# Variants of a minibinder against a Halomonas DUF2188 domain-containing protein

Target, a DUF2188 domain-containing protein from Halomonas: MSKLPTEIRIRRANGDSYAASGGGQRATCSWSPMEAARRCADKLAGENKHRLERLEAQPGDSEAGVLYRFQVVPLGGEA

Starting minibinder: MRRLLRRMRRLKAELDRFVRENGLEDSGVELYFEQGDVYIHKGKRISDARLRRRFRRFEKRFLKRAKRLLSRYLGDSPEEIRRFREEWERQ

A model of the two together, with the target as the first chain:
């Protein structure tokens, strides 16, 4: 594990799309929250060098508009 | 509800066929219904770039169709969405 764990949060964006943010990166997708998160994680951990794990909702997520949380898990972390 | 379940099972069969035809059985492809959304999660990445692009194209079309069905039959009703998820999991 070469980096601190990074969480990606998903919010609804204009036009029923999804906006992912976390670790100073952002991404969007019009058809899947998972794809938005994957795009965001690509910028953080490198394309095809990670996987995402779904995290439990946190208190206050609903009020903050957070629909989903994902943990970025670097695949190169096996080193 | 019965008609929605039948139609969604037919869509799921299309996903299952795509997974089989492309050798993705071990990728842990799962279909999730949460908070009025539908999405696909994979436990393992697809390392082949051409297959990865093909999967994403299929995924986009599949999820748009699935969301349309959910919207048509369930609207924004939390109760109906919960009922669908419960019935789906029983199958």

All structures and binding effects described here were computed, not measured.

## 1. K42E

Lys42, in the binder's second strand, had no steady contact with the target in the starting design, which served as the first reference. With K42E, predicted binding was much stronger, and this variant became the reference. Glu42 only grazed target Met34, Arg38 and Leu52. Binder His41 gained packing against target Arg54, while binder Arg45 lost a hydrogen bond to the backbone of target Asn48. The gain probably came from replacing a positive charge near target Arg38 with a negative one.

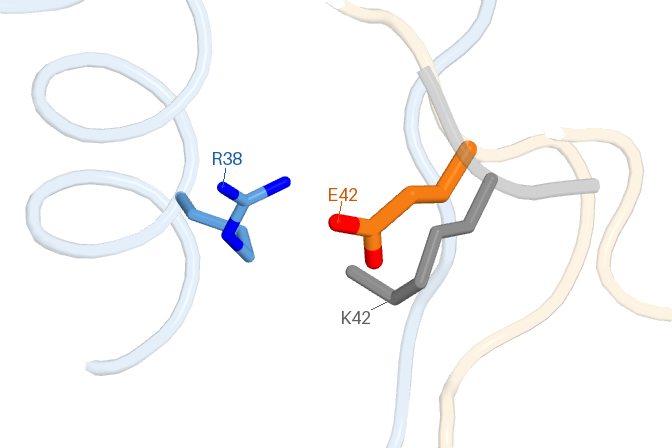
K42E beside target Arg38, with the old side chain in gray, the new one in orange and the target in blue. Each close-up shows one of several predicted models, with close polar atoms joined by dashes; the text follows the consensus of the predictions, so the two can differ.

## 2. E34L

Glu34, in the binder's first strand, formed a salt bridge with target Arg54 and lay against target Tyr68. E34L was predicted to destabilize the complex and was not kept. Leu34 still touched Tyr68 and made a backbone hydrogen bond to it, but the salt bridge was gone, as was the packing of binder His41 against Arg54. A nonpolar side chain apparently could not make up for the charge pair.

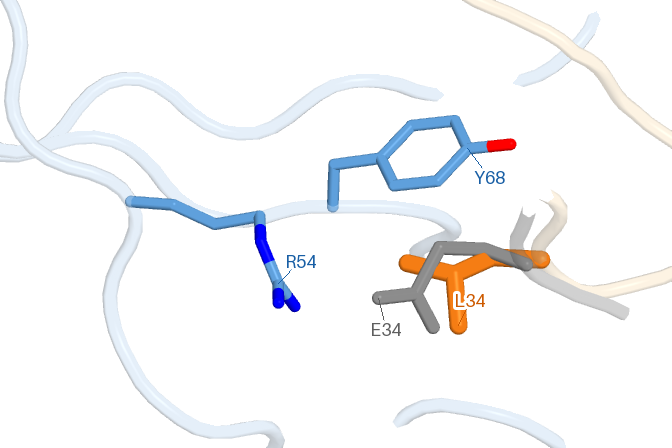
E34L with target Arg54 and Tyr68.

## 3. R45M/E59W

Binder Arg45, in the loop after the second strand, rested against target Asn48, and binder Glu59, in the second helix, against target Trp31. R45M/E59W was a much poorer predicted binder, so the reference stood. The variant could not be placed reliably on the target, leaving no contacts to interpret. Both mutations exchanged a charge for a hydrophobic group, and this variant alone could not separate their effects.

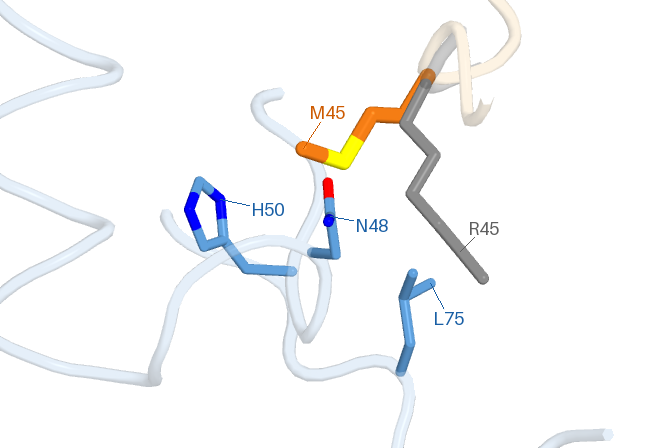
R45M laid onto the reference pose, with target Asn48, His50 and Leu75.

## 4. L63F

Leu63, in the binder's second helix, contacted target Trp31. L63F was predicted to bind more weakly and was dropped. Phe63 touched target Ser32 as well as Trp31, but binder Lys67 lost its hydrogen bond to the Trp31 backbone. The larger, rigid ring may have nudged the helix out of position, costing more than the added contact supplied.

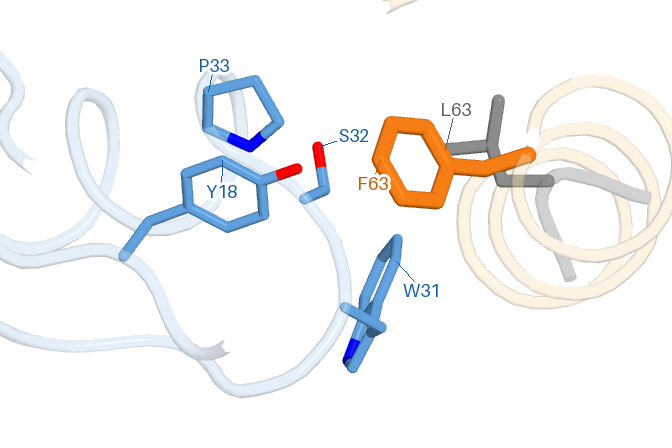
L63F with target Tyr18, Trp31, Ser32 and Pro33.

## 5. E34G/D37S

Binder Glu34 paired with target Arg54 and touched target Tyr68. Asp37, in the binder's second strand, hydrogen-bonded to target Tyr18 and Tyr68 and lay against Tyr18. Predicted binding was weaker with E34G/D37S, and neither mutation was kept. Gly34 lost the salt bridge and scarcely reached Tyr68. Ser37 preserved the Tyr18 contacts and made a backbone hydrogen bond to Tyr68, while binder Lys67 lost its bond to Tyr18. The missing salt bridge was a plausible contributor, as in variant 2, but the share of each mutation was unresolved.

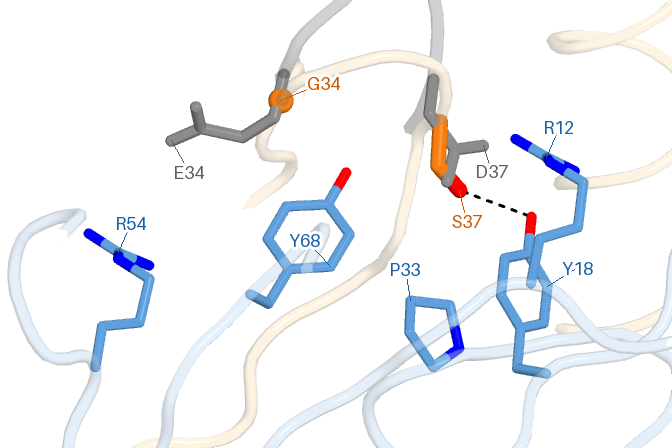
E34G/D37S with target Arg12, Tyr18, Pro33, Arg54 and Tyr68.

## 6. E59W

Binder Glu59, which lay against target Trp31, was now mutated alone. E59W was predicted to destabilize the complex greatly and was discarded. No dependable binding pose emerged. This mutation was therefore enough to cause a loss like that of variant 3, leaving the effect of R45M unknown. Either the bulk of tryptophan or the removal of a negative charge near target Arg38 could have been responsible.

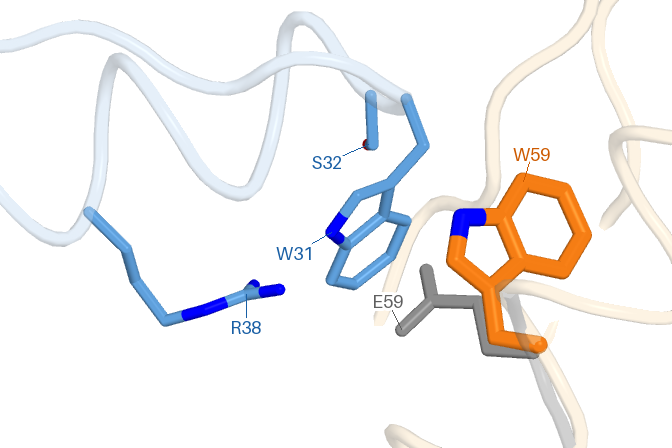
E59W superimposed on the reference pose, with target Trp31, Ser32 and Arg38.

## 7. E59L

E59L replaced the same binder glutamate, next to target Trp31, with a smaller hydrophobic residue than tryptophan. Predicted binding was much weaker, and Glu59 stayed. The position of the binder was again uncertain. Since leucine is close to glutamate in size, bulk alone seemed an unlikely explanation. Both substitutions removed the carboxylate, which suggested that the site favored the acid itself.

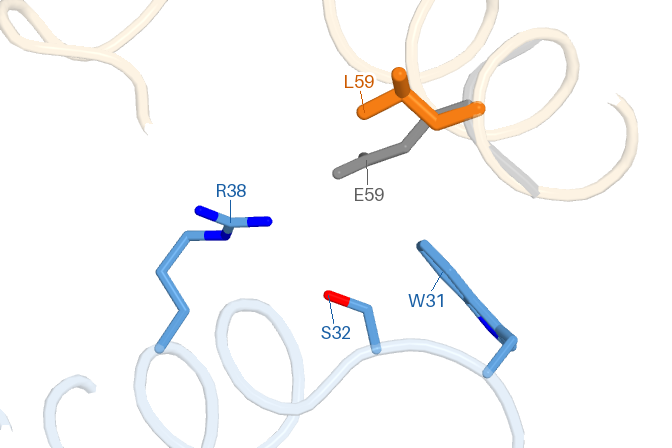
E59L laid onto the reference pose, with target Trp31, Ser32 and Arg38.

## 8. R45P/S71R

Binder Arg45 touched target Asn48, whereas Ser71, in the binder's second helix, had no consistent target contact. R45P/S71R was predicted to bind more tightly and became the reference, with K42E retained. Pro45 lay against target Leu75, Arg71 formed a salt bridge with target Asp16, and binder Tyr32 gained a hydrogen bond to target Arg54. The long arginine could reach a charge that serine could not, and proline may have stiffened the loop, but neither mutation could be credited separately.

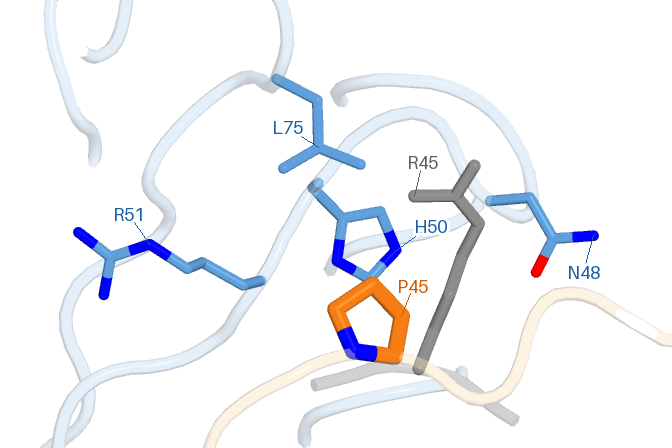
R45P with target Asn48, His50, Arg51 and Leu75.

## 9. Y39E/R56Y

Tyr39, in the binder's second strand, nestled among target Pro33, Met34, Tyr68 and Phe70 and hydrogen-bonded to target Arg54. Arg56, in the binder's second helix, formed a salt bridge with target Glu35 and lay against the like-charged target Arg38. Y39E/R56Y was a far poorer predicted binder and was set aside. Its binding geometry could not be assigned with confidence. Putting a charge into the largely hydrophobic site of Tyr39 was a likely cause, although the accompanying mutation confounded that reading.

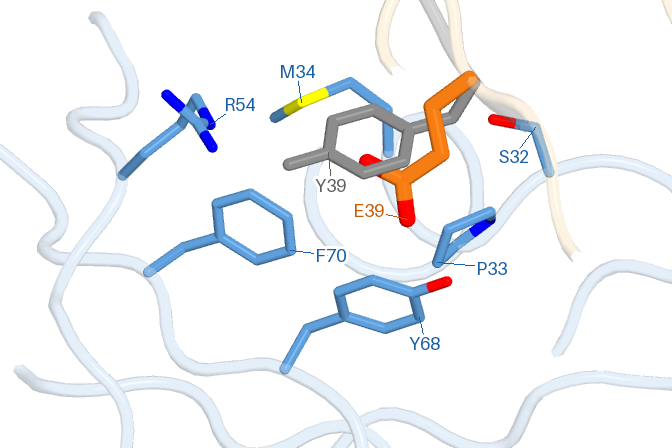
Y39E overlaid on the reference pose, with target Ser32, Pro33, Met34, Arg54, Tyr68 and Phe70.

## 10. H41N

His41, in the binder's second strand, contacted target Met34 and Arg54 and hydrogen-bonded to the backbone of target Leu52. H41N weakened predicted binding and was not carried forward. Asn41 kept only the Met34 contact. Binder Tyr32 lost its hydrogen bond and packing with Arg54, and target Asn48 traded a hydrogen bond with binder Arg52 for one with the backbone of binder Ile46. The smaller amide probably could not span the site as the imidazole ring had.

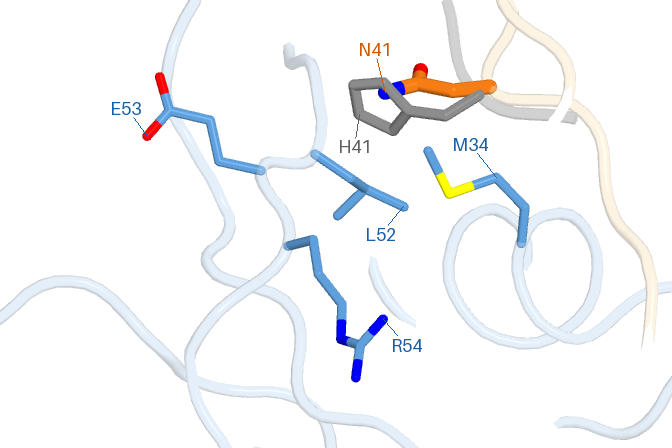
H41N with target Met34, Leu52, Glu53 and Arg54.

## 11. R56Y

Binder Arg56, paired with target Glu35 but also pressed against target Arg38, was mutated on its own. R56Y left predicted binding essentially unchanged, and the reference was retained. Tyr56 lay against Arg38, and binder Tyr39 lost contact with target Met34. Relief of the arginine-arginine repulsion may have offset the lost salt bridge. The result pointed to Y39E as the main liability in variant 9.

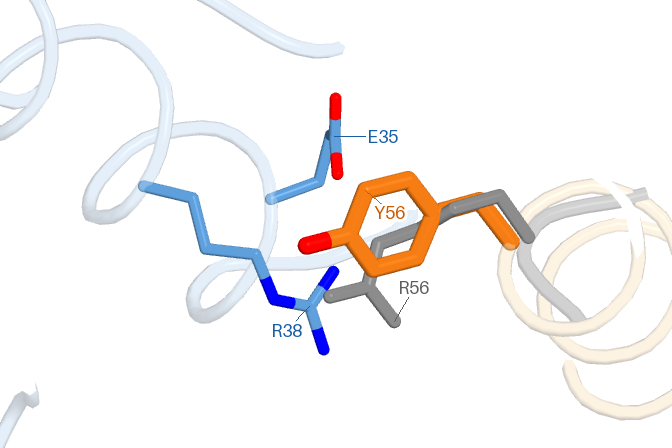
R56Y with target Glu35 and Arg38.

## 12. Y39F

Y39F removed the hydroxyl from binder Tyr39, which hydrogen-bonded to target Arg54 and contacted target Pro33, Met34, Tyr68 and Phe70. The variant was predicted to bind more weakly and was not adopted. Phe39 preserved the packing and touched Arg54 without the hydrogen bond. Arg54 also lost its bond to binder Tyr32 and its contact with binder His41, while gaining packing from binder Glu34. Farther away, the salt bridge between binder Arg71 and target Asp16 disappeared. The hydroxyl seemed to help hold Arg54 where neighboring binder residues could engage it.

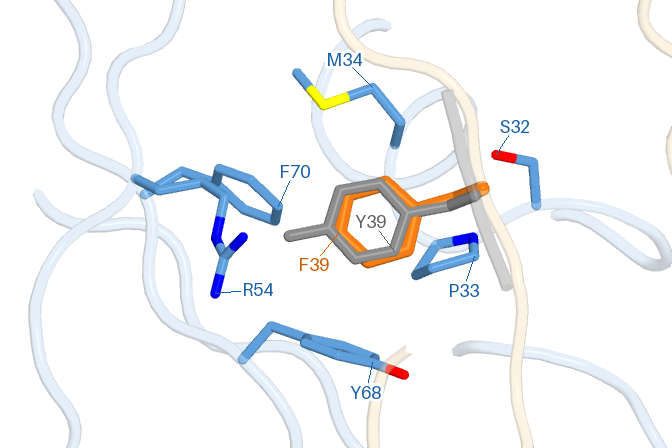
Y39F with target Ser32, Pro33, Met34, Arg54, Tyr68 and Phe70.

## 13. Y39W

Y39W put a larger aromatic ring in place of binder Tyr39, at the same hydrophobic patch beside target Arg54. It was predicted to destabilize the complex, so tyrosine remained. Trp39 covered the patch and touched Arg54 but made no hydrogen bond to it, and binder Tyr32 and His41 lost their contacts with that arginine. Binder Glu34 gained a backbone hydrogen bond to target Tyr68, while binder Lys67 came close to the like-charged target Arg12. As with phenylalanine, aromatic packing apparently did not replace the tyrosine hydroxyl.

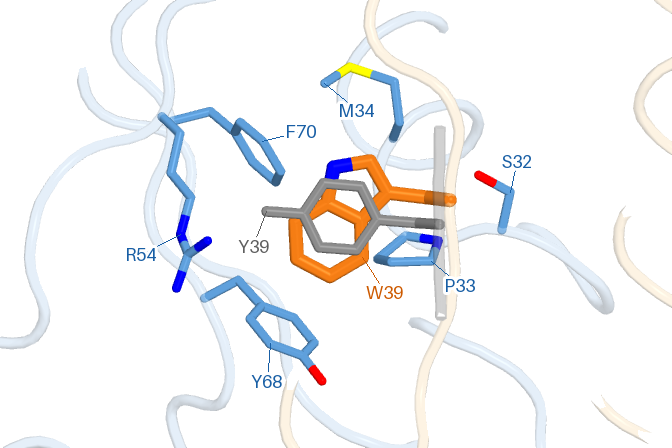
Y39W with target Ser32, Pro33, Met34, Arg54, Tyr68 and Phe70.

## 14. R52Q

Arg52, in the binder's second helix, hydrogen-bonded to target Asn48. R52Q gave a poorer predicted binder and was dropped. Gln52 kept that bond, and binder Tyr39 lost contact with target Met34, as it had without penalty in variant 11. These contacts did not explain the result. Attraction to target Glu47, which paired with Arg52 in the starting design, may have mattered.

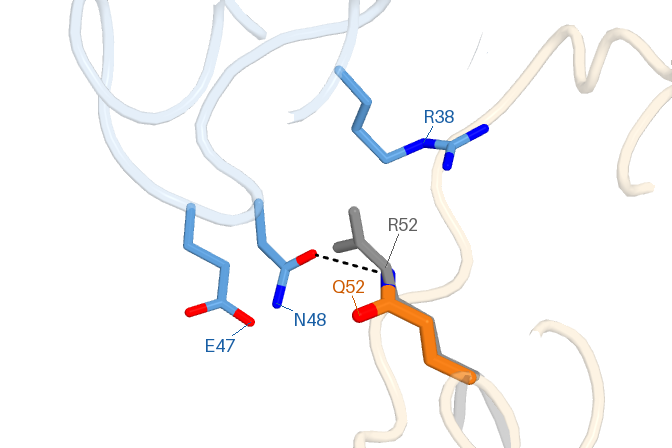
R52Q with target Arg38, Glu47 and Asn48.

## 15. D37M

Binder Asp37 lay against target Tyr18 and Tyr68 and hydrogen-bonded to each. With D37M, predicted binding was far weaker, and the reference stood. Met37 touched target Tyr18, Pro33, Leu67 and Tyr68 but made no hydrogen bonds. Binder Tyr32 also disengaged from target Arg54, and binder Tyr39 from target Phe70. The longer, nonpolar chain probably deprived the target's tyrosine hydroxyls of a partner and disturbed the fit of the binder's strands.

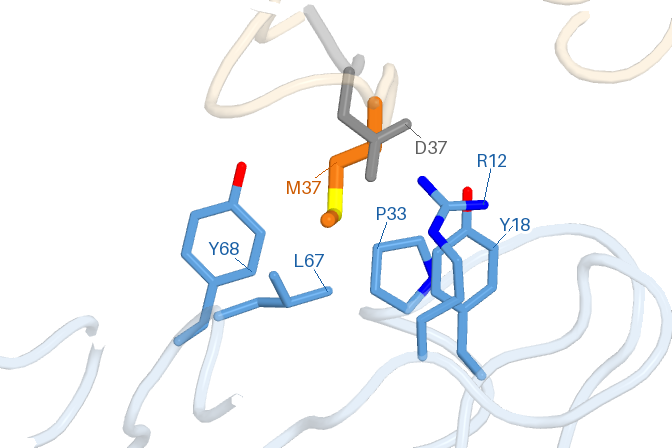
D37M with target Arg12, Tyr18, Pro33, Leu67 and Tyr68.

## 16. P45L

Pro45, in the binder's loop, touched target Leu75. P45L was predicted to stabilize the complex and joined K42E and S71R in the new reference. Leu45 contacted target Asn48 as well as Leu75, with no changes elsewhere. Its branched hydrophobic side chain likely covered this surface more fully, suggesting that packing mattered more here than the rigidity of proline.

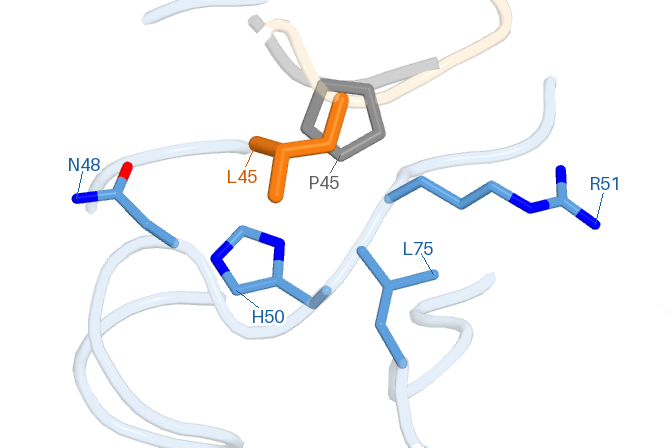
P45L with target Asn48, His50, Arg51 and Leu75.

## 17. L63T

Binder Leu63 rested against target Trp31. L63T was predicted to bind about as tightly as the reference, which stayed in place. Thr63 maintained the contact, and binder Lys64 now touched Trp31 too. Taken with variant 4, this suggested that the position accepted a smaller side chain more readily than a larger one, perhaps because a neighbor could help cover the tryptophan.

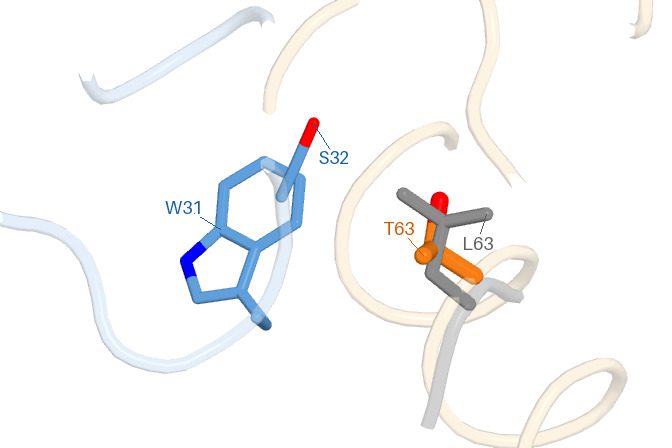
L63T with target Trp31 and Ser32.

## 18. K60L/R71H

In the binder's second helix, Lys60 lay against target Trp31 and Arg71 formed a salt bridge with target Asp16. Predicted binding was weaker for K60L/R71H, and neither mutation was kept. Leu60 still contacted Trp31, whereas His71 had no stable target partner. Histidine is shorter than arginine and mostly uncharged, so the lost salt bridge was a likely cause, although an effect of K60L could not be excluded.

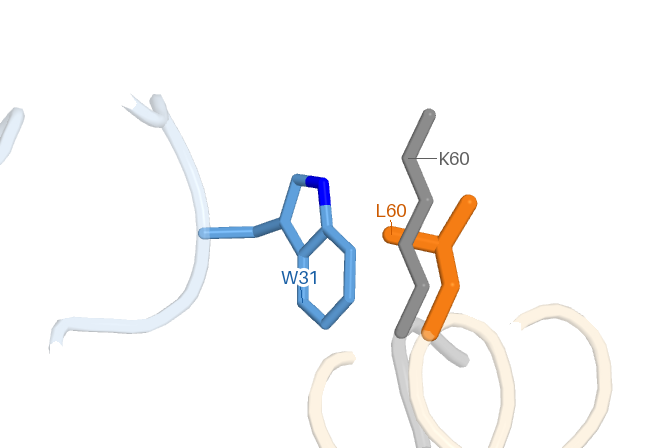
K60L with target Trp31.

## Final design and the target's preferences

Variant 16 was the best overall. It carried K42E/R45L/S71R relative to the starting design and was predicted to bind much more tightly, with a confidently modelled interface.

Final sequence: MRRLLRRMRRLKAELDRFVRENGLEDSGVELYFEQGDVYIHEGKLISDARLRRRFRRFEKRFLKRAKRLLRRYLGDSPEEIRRFREEWERQ

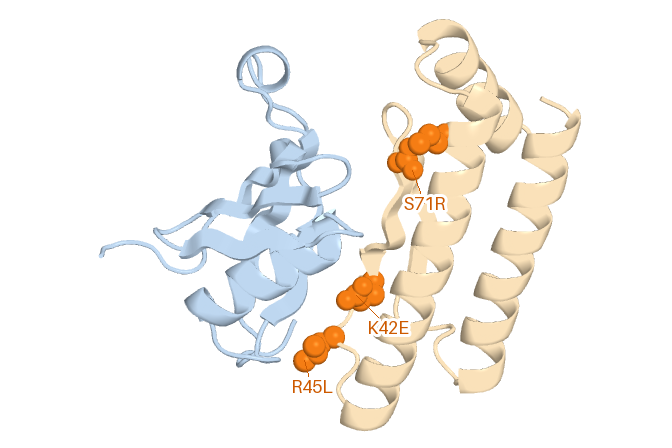
The whole final complex, with the target in pale blue, the binder in pale orange and the side chains that differ from the start as orange spheres.

The predictions favored binder strands that combined packing with well-placed polar groups. Position 39 did best as tyrosine, with its ring on the target patch around Pro33, Met34 and Tyr68 and its hydroxyl bonded to target Arg54. Binder Tyr32, Glu34 and His41 surrounded that same arginine, and His41 also reached the backbone of target Leu52. A short hydrogen-bonding aspartate suited position 37, facing target Tyr18 and Tyr68.

Acids were favored at binder positions 42 and 59, each of which formed a salt bridge with target Arg38 in the final model. Leucine suited position 45, against target Asn48 and Leu75, and arginine was preferred to glutamine at position 52. Binder Arg71 opposite target Asp16 also appeared useful, though it was only changed alongside other mutations. Binder positions 56 and 63 tolerated tyrosine and threonine, respectively.

The predictions argued most strongly against hydrophobic replacements for binder Asp37 or Glu59, lysine at position 42 and, probably, an acid at position 39. They also disfavored a bulky ring at position 63 and mutations that stripped contacts from target Arg54.